# Fitting a minibinder to a Mycobacteriales acid phosphatase

A lysine sits among the greasy side chains of one target helix, offering a charged tip for hydrogen bonds and a hydrocarbon stem to lean on. The target is an acid phosphatase from Mycobacteriales, and its partner is a 76-residue minibinder. Every structure and binding outcome here is a computational prediction, not a measurement.

Target sequence: MSGGADPYADVAGSGSYPSGHTNQGYWKAILLADMLPEFAPQLLARASEIGHSRVVLGVHYPLDVMGGRIMGQAAAADRLADPAFARLVDEAAVEVRAVLEAEAGAPLADVAASDVPYTLTDGDLYRDHMTYGFEQVDPSLVNDIPAEAAVLLRTAAPDLGVEERLQVLRDTAIEAGYPLDEAGPDGGWLRIDLVAAHEALAARG

Starting binder: MIRIRPSEVNDFLDELADDLGEDDDESIVVALAVLAFAIFYQFLKDRGELDDDDEVEVTVTFEGDRVRIEIEDDDD

This is the structural model for those sequences.
Amino acid sequence: MSGGADPYADVAGSGSYPSGHTNQGYWKAILLADMLPEFAPQLLARASEIGHSRVVLGVHYPLDVMGGRIMGQAAAADRLADPAFARLVDEAAVEVRAVLEAEAGAPLADVAASDVPYTLTDGDLYRDHMTYGFEQVDPSLVNDIPAEAAVLLRTAAPDLGVEERLQVLRDTAIEAGYPLDEAGPDGGWLRIDLVAAHEALAARG
Amino acid sequence: MIRIRPSEVNDFLDELADDLGEDDDESIVVALAVLAFAIFYQFLKDRGELDDDDEVEVTVTFEGDRVRIEIEDDDD
Repeated sequence: MSGGADPYADVAGSGSYPSGHTNQGYWKAILLADMLPEFAPQLLARASEIGHSRVVLGVHYPLDVMGGRIMGQAAAADRLADPAFARLVDEAAVEVRAVLEAEAGAPLADVAASDVPYTLTDGDLYRDHMTYGFEQVDPSLVNDIPAEAAVLLRTAAPDLGVEERLQVLRDTAIEAGYPLDEAGPDGGWLRIDLVAAHEALAARG
Repeated sequence: MIRIRPSEVNDFLDELADDLGEDDDESIVVALAVLAFAIFYQFLKDRGELDDDDEVEVTVTFEGDRVRIEIEDDDD
């Protein structure tokens, strides 16, 4: 029985968890960001909007959407860890990028730089939707960003090694202990803020 | 053959949510390529560089490991 400040505690065990629409939205947006890292904030913001729309429609709770993001990130990382899939994505990215640059008449980096990143209205909304205003339920939780998540930055930071990419994810992550966070060295999927990570990488240049 | 209309890009959220989890790798990559163009055309529309009436056909095919993308612009 939930009590205190967590009215959604029982949802994690329900048939609505996690949101399938949110899982698919994040998984696809992350793979698209792999092909088009210059547009990653816009792509990820669209995934966050998909998840939030399920809450607004009343078909999912915030915890379902948070779980969808966790699963979508993990699913994308698992797919990109497969060298055959990654090569297929790479080959497609070459053609997609060439065609898009021809249509734009400019390098994609210049196209992306000419607009404010596509996020939900105030630039912080992606991060707000990571926790939906929940407080930490276990501030003493000890975890780390999963090492396998480093692949999520493979094309945004091709000049960085695996450990350096992981450090970018750590430096941009939220604190541990929010609902659905898990202990241990591979527990921190919830903590990953891919928008902030991509923005930090873009700010290097 | 997939048609992307700039005036219809607002339906993009529904296409992102479509279940691709059981499709083979090549089908997934085709869908991702189509979604990339839908997003990009929305971006161009927001910049005023693309009319709502424009219609662009995008064909994505595989030749071995290579993705081939052809764009055909309608007369406007």

The binder's first helix and following loop meet that lysine, target Lys28. Its second helix crosses a largely hydrophobic surface, and a strand runs alongside target Ala92 to Glu103. Each candidate mutates the parent, the best binder so far.

## Candidate 1

With valine in place of Leu13, proline in place of Asp25 and aspartate in place of Glu26, the variant is predicted to behave as a compromised binder. It has no reliable pose. Leu13 and Glu26 only graze the target, but Asp25, early in the second helix, forms a salt bridge with target Arg79 that proline cannot make. That loss may contribute.

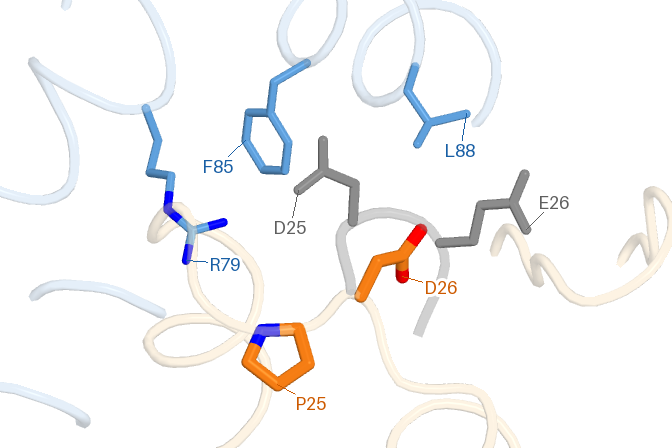
Proline 25 and aspartate 26, overlaid on the parent's pose near target Arg79, Phe85 and Leu88, with old side chains gray, new ones orange and target residues blue. Throughout, dashed lines are the polar contacts of just the one model drawn; the text counts only contacts that most of the models share.

## Candidate 2

With glycine in place of Leu16, alanine in place of Glu26 and arginine in place of Leu35, predicted binding resembles the parent's. Glycine gives up Leu16's hold on target Lys28 and Ile50, and arginine leaves target Leu32. Meanwhile binder Leu20 shifts toward target Ala75 and Arg79, perhaps compensating. The parent stays.

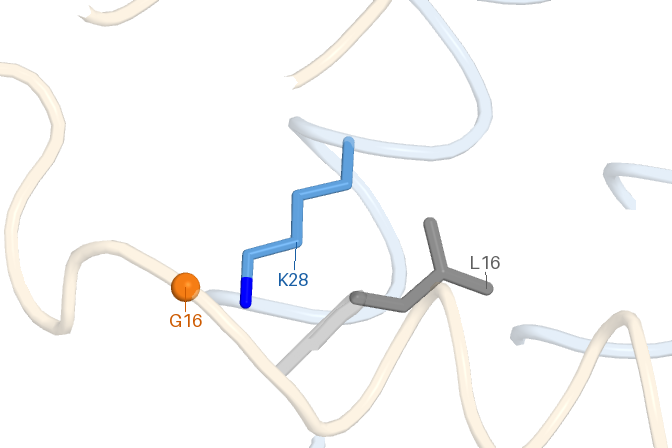
Glycine 16 near target Lys28, with the old binder overlaid on the new pose.

## Candidate 3

Tyrosine in place of Val29, with arginine in place of both Tyr41 and Phe43, raises a flag: possible affinity loss in the model. The binder's placement becomes uncertain. Val29 rests on target Leu88, where a ring may be too bulky, and Phe43 covers target Phe39 and Val111, greasy neighbours for a charged arginine.

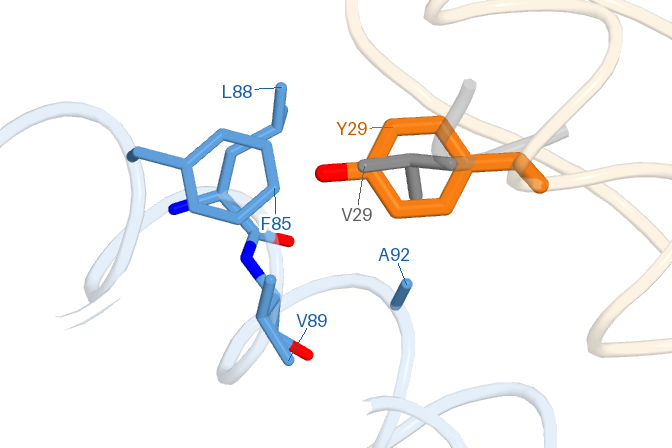
Tyrosine 29 with target Phe85, Leu88, Val89 and Ala92.

## Candidate 4

Assessed with isoleucine in place of Phe43, threonine in place of Arg47 and isoleucine in place of Val67, the variant is expected to bind about as strongly as the parent. Positions 43 and 47 keep no stable contacts, while isoleucine 67 sits on target Ala92 as valine does. The ring at 43 looks dispensable, but the parent stays.

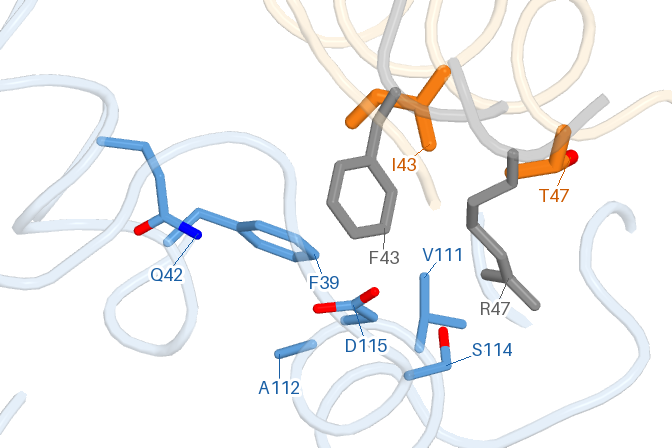
Isoleucine 43 and threonine 47 near target Phe39, Val111, Ser114 and Asp115.

## Candidate 5

Put simply, arginine in place of Val29, leucine in place of Phe40 and tryptophan in place of Arg47 make the modelled binder stick less tightly. No clear pose emerges. Phe40 reaches target Phe39, Leu100, Ala104 and Leu108, a hollow that leucine may underfill. A charge beside target Leu88 could be equally costly.

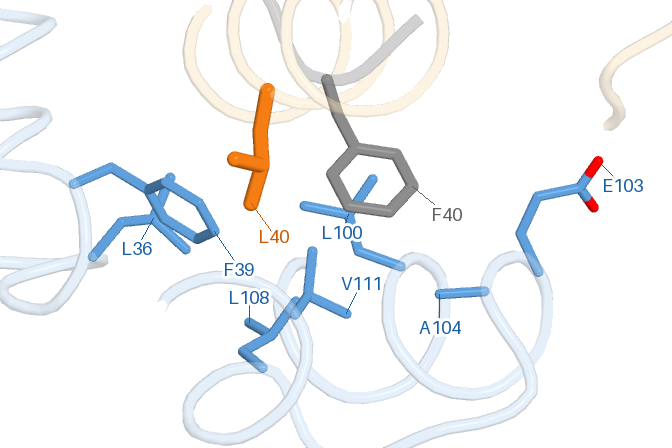
Leucine 40 among target Phe39, Leu100, Ala104 and Leu108.

## Candidate 6

Consider isoleucine in place of Phe12 and leucine in place of both Asp25 and Ile71, which together tend to worsen predicted binding. The complex is left unresolved. Leucine 25 cannot pair with target Arg79, and leucine 71 reshapes a side chain lying against target Val99 and Glu103. Phe12 has no lasting target contact, though it could support the fold.

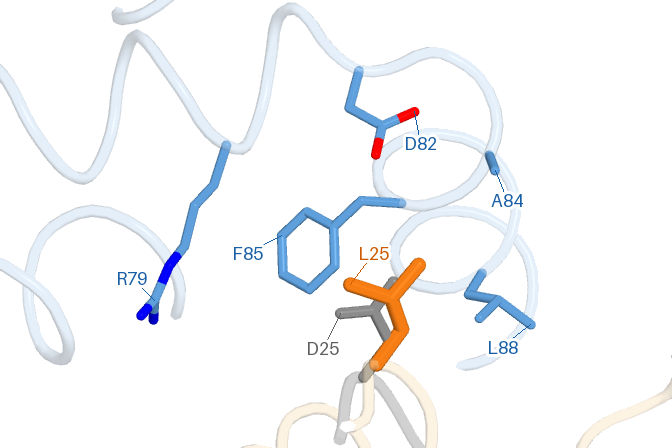
Leucine 25 near target Arg79, Asp82 and Phe85.

## Candidate 7

With glutamate in place of Asp19, proline in place of Val67 and leucine in place of Ile69, the variant behaves computationally as a weaker binder. Its docking is unreliable. Proline lacks a backbone NH and may distort the strand, which hydrogen-bonds to target Glu95 at position 69. Lengthening Asp19 could also upset its bond to target Gln24.

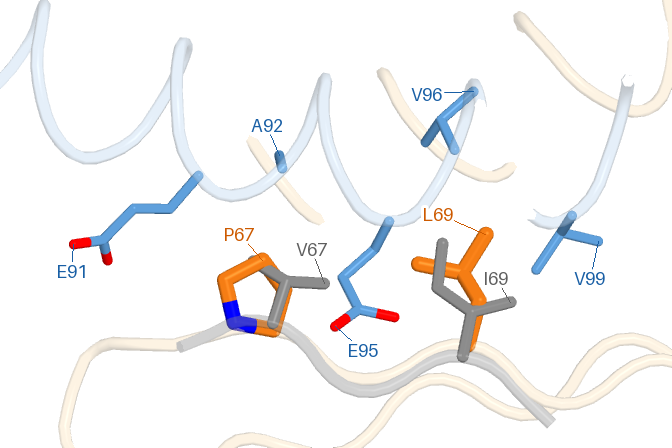
Proline 67 and leucine 69 alongside target Ala92, Glu95, Val96 and Val99.

## Candidate 8

With proline in place of Glu15, leucine in place of Val29 and isoleucine in place of Arg47, predicted binding trails the parent's. No dependable arrangement appears. Glu15 bonds to target Lys28 through its backbone, and proline may bend the helix presenting it. Leucine's different branching might also fit poorly against target Leu88.

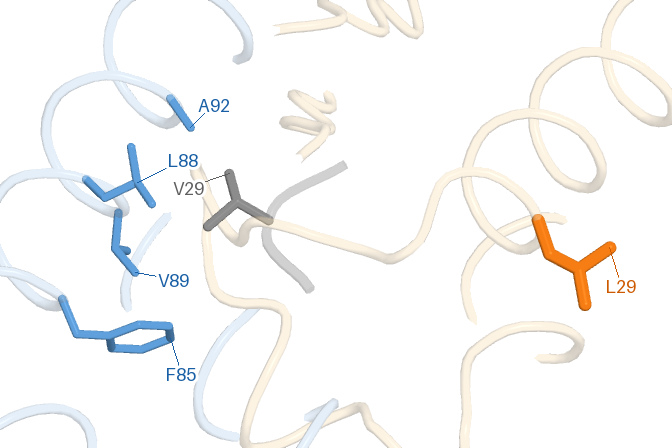
Leucine 29, overlaid on the parent's pose near target Phe85, Leu88 and Val89.

## Candidate 9

Isoleucine in place of both Glu15 and Ala17, plus phenylalanine in place of Leu32, draws a flag for a possible drop in predicted affinity. The pose is again doubtful. Binder Leu32 nestles against target Lys28, Leu31 and Leu32, where a rigid ring may not fit, though the first-helix mutations could share the blame.

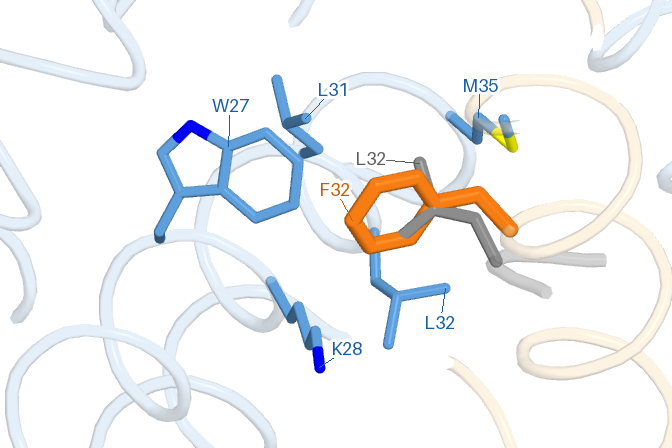
Phenylalanine 32 with target Lys28, Leu31, Leu32 and Met35.

## Candidate 10

Assessed with serine in place of Ala17, glutamate in place of Asp25 and histidine in place of Arg66, the variant is expected to bind less strongly than the parent. It finds no settled position. Serine brings a hydroxyl to alanine's contact with target His21 and Ile50. Glutamate keeps the negative charge but extends it near both target Arg79 and the repelling Asp82, so charge alone may not suffice.

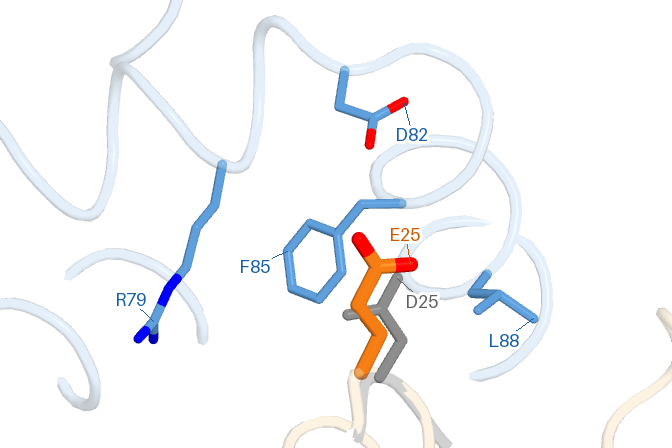
Glutamate 25 near target Arg79, Asp82 and Phe85.

## Candidate 11

Put simply, isoleucine in place of both Ala17 and Val29, with phenylalanine in place of Tyr41, leaves the modelled binder sticking much as before. Isoleucine 17 trades target His21 for Gln24 and adds a backbone bond to Lys28. Isoleucine 29 spreads onto target Phe85 and Val89, but binder Leu16 and Phe43 lose contacts. The parent stays, and candidate 9's trouble probably lies at position 15 or 32.

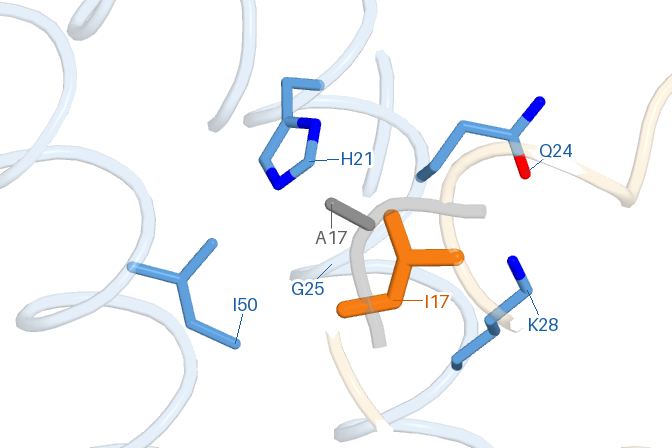
Isoleucine 17 among target His21, Gln24, Lys28 and Ile50.

## Candidate 12

Consider alanine in place of Asp18, tryptophan in place of Leu20 and asparagine in place of Arg47, which together tend to improve predicted binding. Alanine keeps the loop's backbone bond to target Lys28. Tryptophan loses a backbone bond to target Gln24 but lays a broader surface against Trp27 and the Lys28 stem. Asparagine settles on target Pro117, whereas arginine only brushes nearby residues. The credit cannot be divided, and all three pass into the new parent.

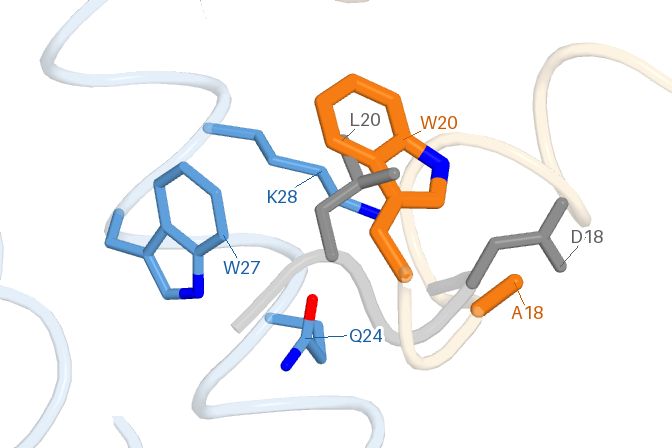
Tryptophan 20 and alanine 18 with target Gln24, Trp27 and Lys28.

## Candidate 13

With leucine in place of Ile39, isoleucine in place of Leu50 and proline in place of Asp52, the variant is predicted to behave as the parent's equal. Leucine 39 loosens the contact with target Leu43, and binder Asn47 leaves target Pro117. Loop positions 50 and 52 remain off the interface. None is kept.

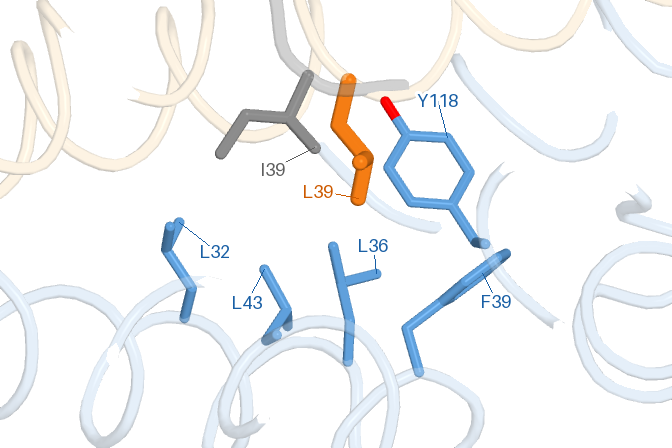
Leucine 39 near target Leu32, Phe39 and Leu43.

## Candidate 14

With isoleucine in place of Phe43, valine in place of Ile69 and arginine in place of Asp73, predicted binding far surpasses the parent's. Aspartate 73 has no stable partner, whereas arginine forms a salt bridge with target Glu103, plausibly anchoring the strand. The smaller isoleucine 43 keeps target Phe39 and Asp115 but releases Val111 and Tyr118. Valine 69 drops target Val96 while retaining the backbone bond to Glu95.

Isoleucine 43 also appears in the neutral candidate 4, so the salt bridge is an appealing explanation, though never isolated. All three mutations carry forward.

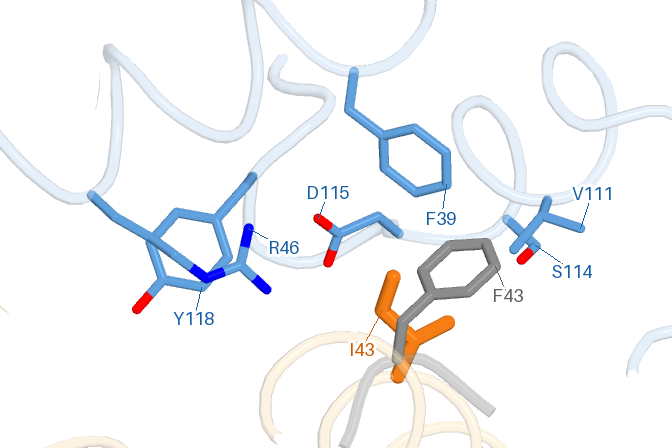
Isoleucine 43 with target Phe39, Val111, Asp115 and Tyr118.

## Candidate 15

Leucine in place of both Ala33 and Ile39, with glutamate in place of Gln42, is flagged for a possible loss of computed affinity. Both leucines gain hydrophobic contacts, but Gln42's hydrogen bond to target Arg46 disappears, despite glutamate's complementary charge. Backbone bonds to target Gly25 and Gln24 go too. Perhaps leucine 33, pressing on target Met35, Ala92 and Val96, nudges the binder out of position. The parent stays.

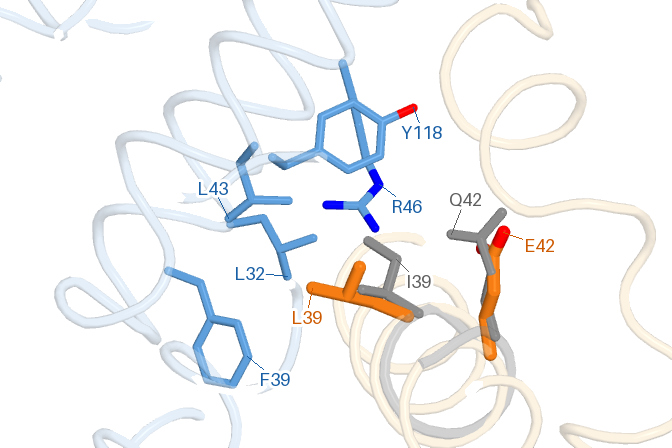
Leucine 39 and glutamate 42 near target Phe39, Leu43 and Arg46.

## What this target wants

The best design is candidate 14, which also carries candidate 12's mutations. It has a confidently modelled interface and is predicted to bind far better than the start.

Final binder: MIRIRPSEVNDFLDELAADWGEDDDESIVVALAVLAFAIFYQILKDNGELDDDDEVEVTVTFEGDRVRVEIERDDD

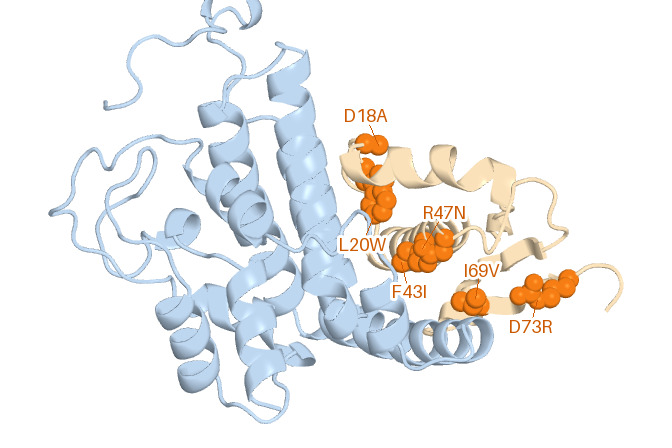
The final complex, with the target pale blue, the binder pale orange and side chains that differ from the start as orange spheres.

The predictions favor backbone hydrogen bonds from binder positions 15, 16 and 18 to target Lys28, with tryptophan 20 against target Trp27. They favor a hydrophobic second helix: isoleucine 28 and valine or isoleucine 29 by target Phe85, leucine 32 by target Leu31 and Leu32, phenylalanines 37 and 40 by target Leu100, and isoleucine 43 by target Phe39. The strand suits small branched side chains at 67, 69 and 71.

At the edges, the favored design pairs glutamine 42 with target Arg46, asparagine 47 with target Ser114's backbone and arginine 73 with target Glu103. Aspartate 25 is worth keeping, although its salt bridge is absent from the final model.

Since mutations always come in threes, the warnings are tentative. The predictions disfavor proline at 15, 25 or 67, arginine at 29 or 43, rings at 29 or 32, and added bulk at 33.